# Editing a minibinder against Cas5/CasD

The target was the type I-E CRISPR-associated protein Cas5/CasD from Actinomycetes.

Target sequence: MSVLLMQLAGPLQSWGASSRFARRTTESAPTKSAVVGLLAAALGRLRSDDISDLSGLLFGVRVDQRGTLLRDFHTAHRFVSGDAMPVSERFYLADAVFVAAVEGEKDLIEQLHQALRRPTFLPYLGRRSCPPTRPIDLGVHHDRTLEEALRQEEWRASR

Starting binder sequence: MSLFEQLEKAHEEKDYDELERIARKNPVMRDVLREFEKPKGPIEILFGKVKDDDGNDAMGIQVWAKKAPGWIFFIVYQDNSIDIEKNFGR

This is the structural model for those sequences.
Amino acid sequence: MSVLLMQLAGPLQSWGASSRFARRTTESAPTKSAVVGLLAAALGRLRSDDISDLSGLLFGVRVDQRGTLLRDFHTAHRFVSGDAMPVSERFYLADAVFVAAVEGEKDLIEQLHQALRRPTFLPYLGRRSCPPTRPIDLGVHHDRTLEEALRQEEWRASR
Amino acid sequence: MSLFEQLEKAHEEKDYDELERIARKNPVMRDVLREFEKPKGPIEILFGKVKDDDGNDAMGIQVWAKKAPGWIFFIVYQDNSIDIEKNFGR
């Protein structure tokens, strides 16, 4: 078994929650489904591709810096025929820092590691408007569990 | 070849030295990178595909300083326009 560690740090992050029409919320931390999605994109998998091998990974998150909830109003960004686009609320975590981990079989973890270093699709922190501002790849450990890896990883808060 | 086509080809071939060369020689990105590196020291650059607002492929270029705060995000579109978002930090 092996563990891949990931730094999720940026000015804005958005970790999908229920969306009801014009309101898009965020979880207080990265979710397993979001991190699996990020890894699948790095591998070059499409939304329709099988990701069952990734869904079986163990997942953990360490909160190094909670950040603050930020609300952004997204108004019409184009005008066609005088039609106005709906206003939408988008919620972000501002100034948050997390360390995420996945644990699984060695070959799979190494494949994910290489994908983060050479991604097909560029990783982002939930939404395309939320690029990471620190490297995501924190490396692989072959000699410890997910919990041990998270406990032993350097503290990443900016303060 | 156009800027986007050069980046796309180099990325598809996994030629990350060529990707960095292309970015560092392009006048717009070169000037922003120099402005950033001068105060921030060594940088790290990551290349990968992104989707534009119409769902078409574009090339994303994430940049951050190794030992200082600050970051740059370039997007190179198929029409070779370049969006730049940057925050040099303190």

All structures here were computer models, and the binding outcomes were predicted from them rather than measured.

## K to P at position 51

The first design changed K to P at position 51, in the binder's first strand, and was expected to be a stronger binder. The lysine had only grazed the target's F121 and R128, whereas proline rested against R128 and formed a backbone hydrogen bond to it. Proline's rigid ring may have steadied the backbone for that bond. This design became the parent sequence.

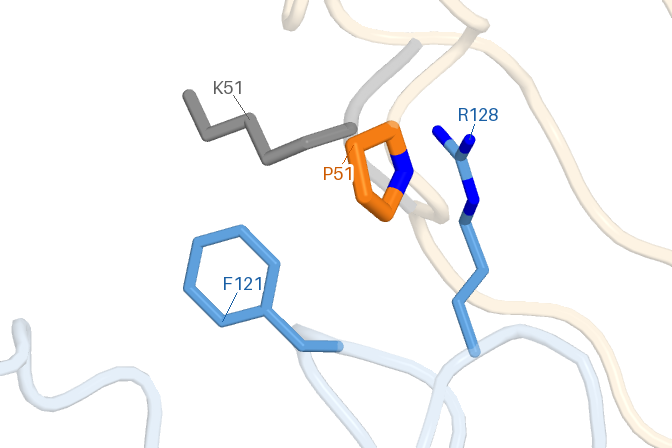
K to P at position 51, with the old side chain gray, the new one orange, and target residues F121 and R128 blue. These views use one predicted model apiece and draw its polar contacts as dashes; the text follows the consensus of the predictions, so the two can differ.

## W to F at position 71

Changing W to F at position 71, in the third strand, left the modelled interface about as good as before. Both rings lay against the target's T133, suggesting that the smaller aromatic was sufficient. The parent sequence kept tryptophan.

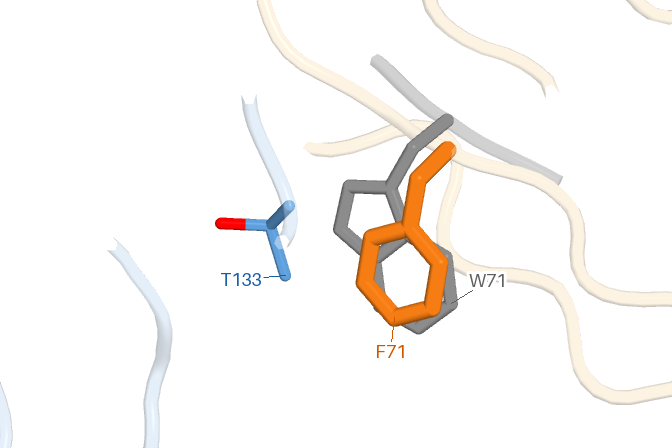
W to F at position 71, beside target T133.

## W to H at position 64

The calculation disfavored W to H at position 64, in the second strand. Tryptophan had covered target T133, R134 and P135 and hydrogen-bonded to the T133 backbone. Histidine retained only the P135 contact, and binder D52 lost its backbone hydrogen bond to target R128. The smaller side chain probably could not span this loop.

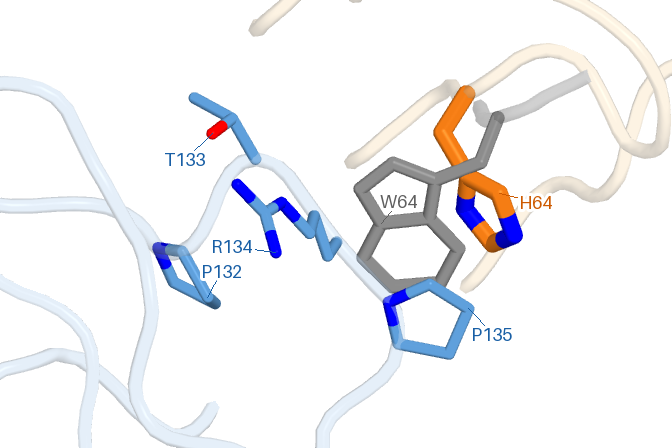
W to H at position 64, with target residues P132 through P135.

## Q to N at position 62

With Q to N at position 62, also in the second strand, the modelled interface improved. Glutamine had pressed against target L122 and P132, while asparagine, one carbon shorter, only skimmed L122, P123, P131 and P132. These lighter contacts did not by themselves explain the gain. The edit joined the parent sequence.

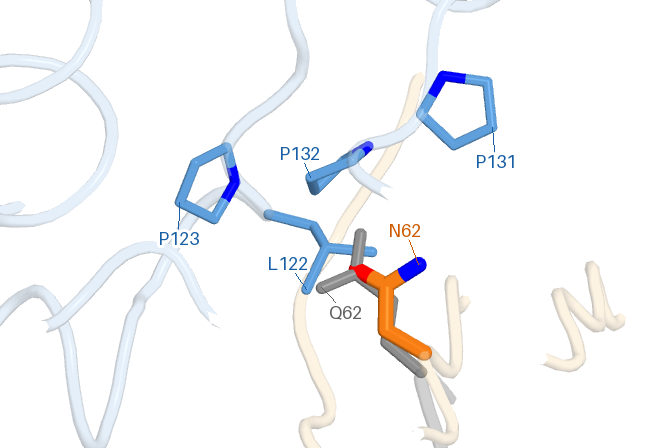
Q to N at position 62, among target L122, P123, P131 and P132.

## E to A at position 44, K to L at 49, I to L at 61

This design combined E to A at position 44 and K to L at position 49, in the first strand, with I to L at position 61, in the second. It was expected to bind about as well as the parent sequence and was not adopted.

Alanine gave up glutamate's contact with target P135, while binder N62 gained one with target P132. Position 49 kept its backbone hydrogen bonds to target T120 and L122 and its contact with F121, and position 61 still only brushed L122.

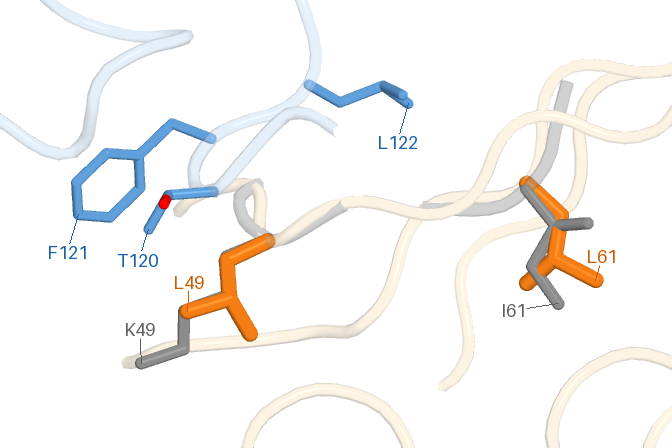
K to L at position 49 and I to L at position 61, with target T120, F121 and L122.

## W to V at position 64

Changing W to V at position 64 was expected to hurt. Valine still touched target T133, R134 and P135, but lost the packing against P132 and the hydrogen bonds to the P132 and T133 backbone. Binder L46 also lost target P119 and L122, although binder Y16 gained a hydrogen bond to the backbone of target R118. Like histidine, valine seemed unable to match tryptophan's combination of reach and hydrogen bonding.

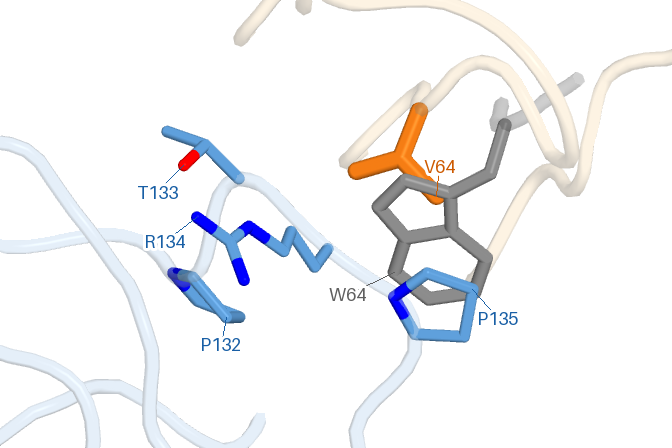
W to V at position 64, with target residues P132 through P135.

## Y to Q at position 16

The calculation was indifferent to Y to Q at position 16, in the second helix. Glutamine preserved tyrosine's contact with target R118 and added a hydrogen bond to it, perhaps gaining little because water competes for such bonds. Tyrosine stayed.

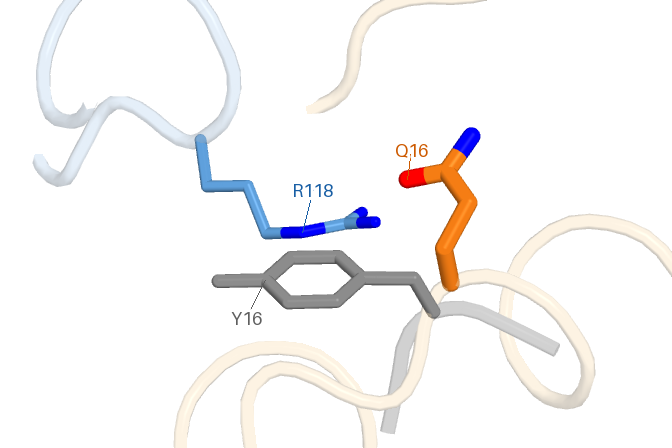
Y to Q at position 16, beside target R118.

## L to F at position 46

After L to F at position 46, in the first strand, the modelled interface deteriorated sharply. Leucine had nestled against target R117, P119 and L122, but phenylalanine kept only R117. Both are hydrophobic, so the larger, flatter shape was the likely problem.

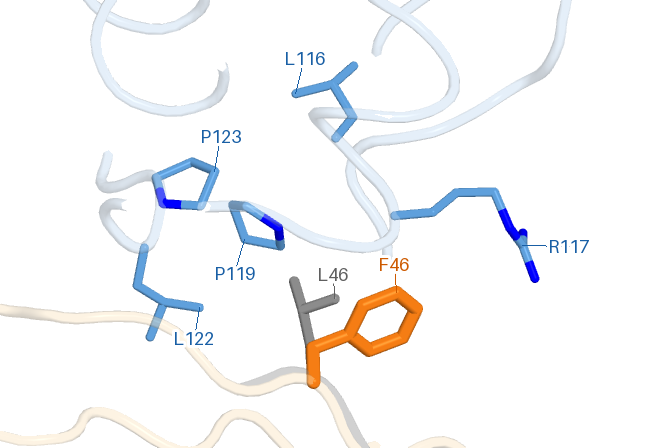
L to F at position 46, with target residues including R117, P119 and L122.

## K to H at position 49

Changing K to H at position 49 was expected to neither help nor hurt. Histidine kept the backbone hydrogen bonds to target T120 and L122 and leaned on T120 as well as F121. Since leucine had also preserved those bonds, this position appeared to work mainly through its backbone. The parent sequence retained lysine.

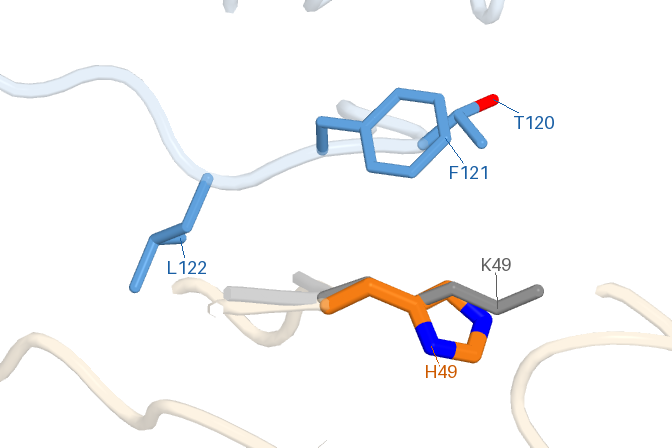
K to H at position 49, alongside target T120, F121 and L122.

## G to N at position 60, N to V at 62, W to N at 71

A design with G to N at position 60, N to V at position 62 and W to N at position 71 was expected to be a much weaker binder. In the parent sequence, G60 and N62 on the second strand had lightly touched target L122, and W71 had rested on target T133. The new complex could not be modelled reliably, so its contacts were unknown, and no single edit could be blamed.

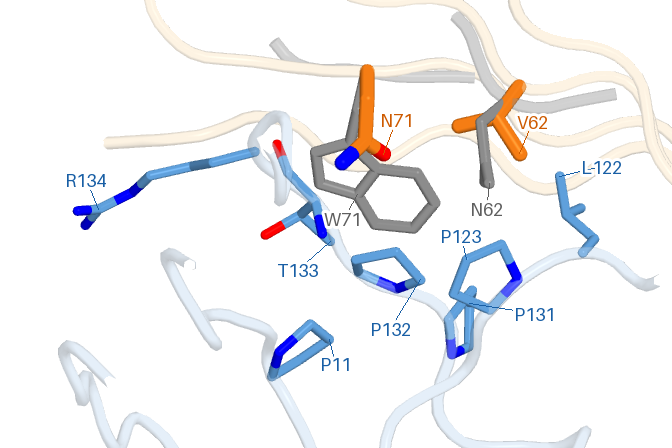
N to V at position 62 and W to N at position 71, laid onto the parent's pose near target L122, P132 and T133.

## G to F at position 60

The calculation strongly disfavored G to F at position 60. Where glycine had scarcely met target L122, the ring contacted L122 and P131, and binder N62 gained a hydrogen bond to the backbone of target P132. However, binder L46 lost target R117, and binder F73 lost target L122. The added bulk apparently displaced more useful packing.

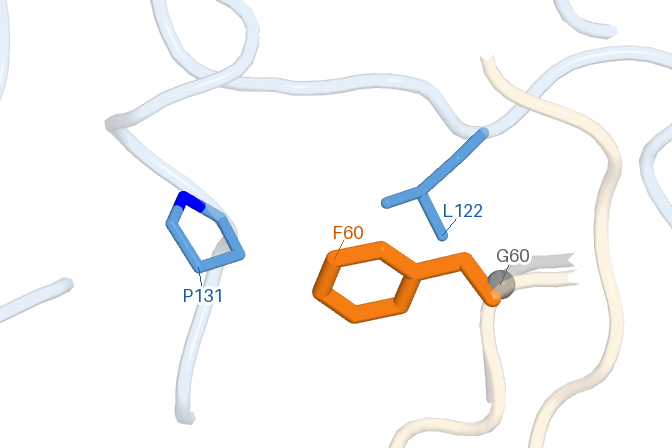
G to F at position 60, with target L122 and P131.

## W to T at position 71

The design with W to T at position 71 was expected to be a weaker binder. Both residues touched target T133, so the contact partner alone did not explain the decline. Given that phenylalanine had been tolerated, a broad aromatic surface may have mattered.

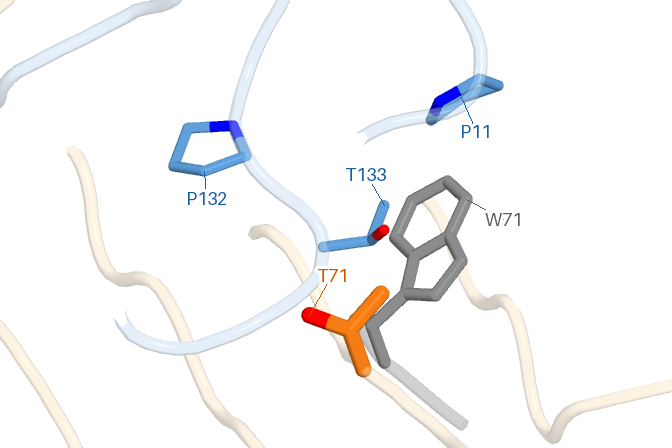
W to T at position 71, near target P11, P132 and T133.

## H to T at position 11, W to Q at 64, F to V at 73

Together, H to T at position 11, W to Q at position 64 and F to V at position 73 were expected to hurt greatly. Binder H11, in the first helix, had hydrogen-bonded to the backbone of target P119 and touched T120. Binder W64 had covered target P132 through P135, and binder F73, in the third strand, had met target L122 and P131. No dependable placement emerged for this design. Shrinking these rings plausibly removed too much packing, but their effects could not be separated.

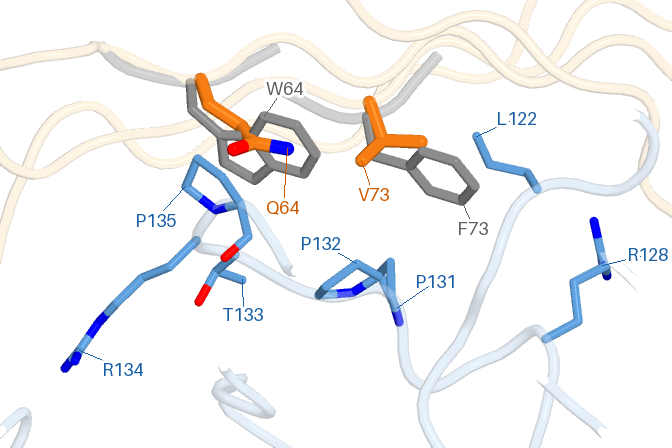
W to Q at position 64 and F to V at position 73, laid onto the parent's pose near target L122 and P131 through P135.

## I to V at position 43, I to M at 45, E to Q at 85

Combining I to V at position 43, I to M at position 45 and E to Q at position 85 was favored by the calculation. Positions 43 and 45 lay in the first strand and 85 in the fourth. None held a steady target contact before or after, so the contacts offered no explanation. All three edits entered the parent sequence, with their individual contributions unknown.

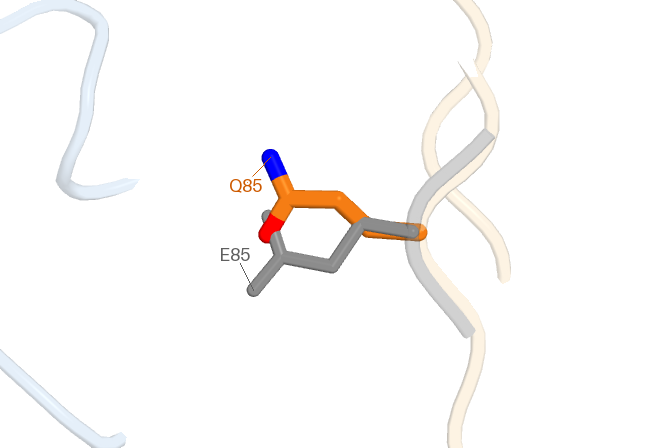
E to Q at position 85, with no target residue close enough to draw.

## E to M at position 44

With E to M at position 44, the modelled interface neither improved nor deteriorated appreciably. Both side chains lay against target P135, suggesting that this contact did not need a charge. Glutamate stayed.

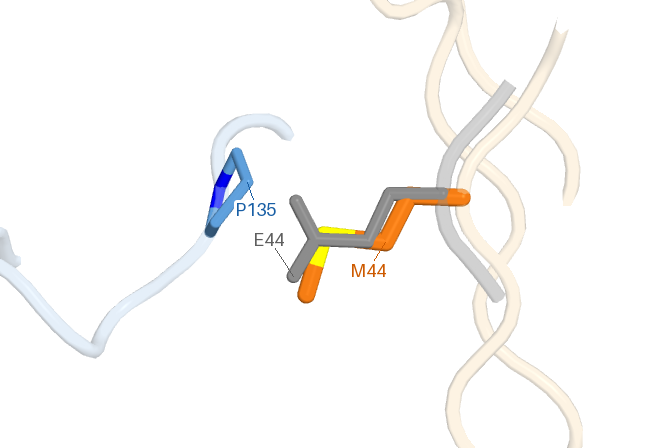
E to M at position 44, beside target P135.

## The final design

The best design carried I to V at position 43, I to M at 45, K to P at 51, Q to N at 62 and E to Q at 85. It was expected to be a far stronger binder than the starting sequence, and its interface was modelled with confidence.

Final binder sequence: MSLFEQLEKAHEEKDYDELERIARKNPVMRDVLREFEKPKGPVEMLFGKVPDDDGNDAMGINVWAKKAPGWIFFIVYQDNSIDIQKNFGR

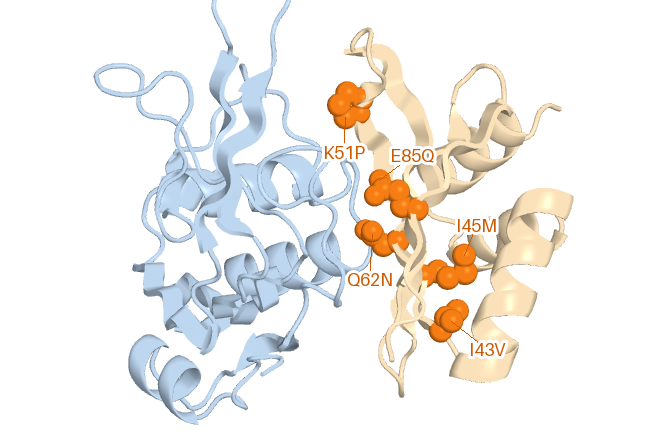
The final complex, with the target pale blue, the binder pale orange, and side chains that differ from the start as orange spheres.

## What this target wants from a binder

The predictions favored a binder strand paired with the backbone of target T120 and L122 through position 49, where the side chain could vary. Around target L122, they preferred leucine at binder position 46, glycine at 60 and asparagine at 62. Along target P132 through P135, they favored tryptophan at binder position 64 and an aromatic ring at 71.

Proline was preferred at binder position 51, beside target R128. In the final model, that arginine also formed a salt bridge with binder D53 and touched binder V50 and I75. Binder H11 and F73 made contacts too, but were never edited alone, while positions 16 and 44 tolerated the replacements tried.

The calculation argued against shrinking binder W64, putting a small polar residue at 71, or placing a bulky ring at 46 or 60. An added contact did not guarantee a predicted gain, and edits without steady target contacts could still bring one.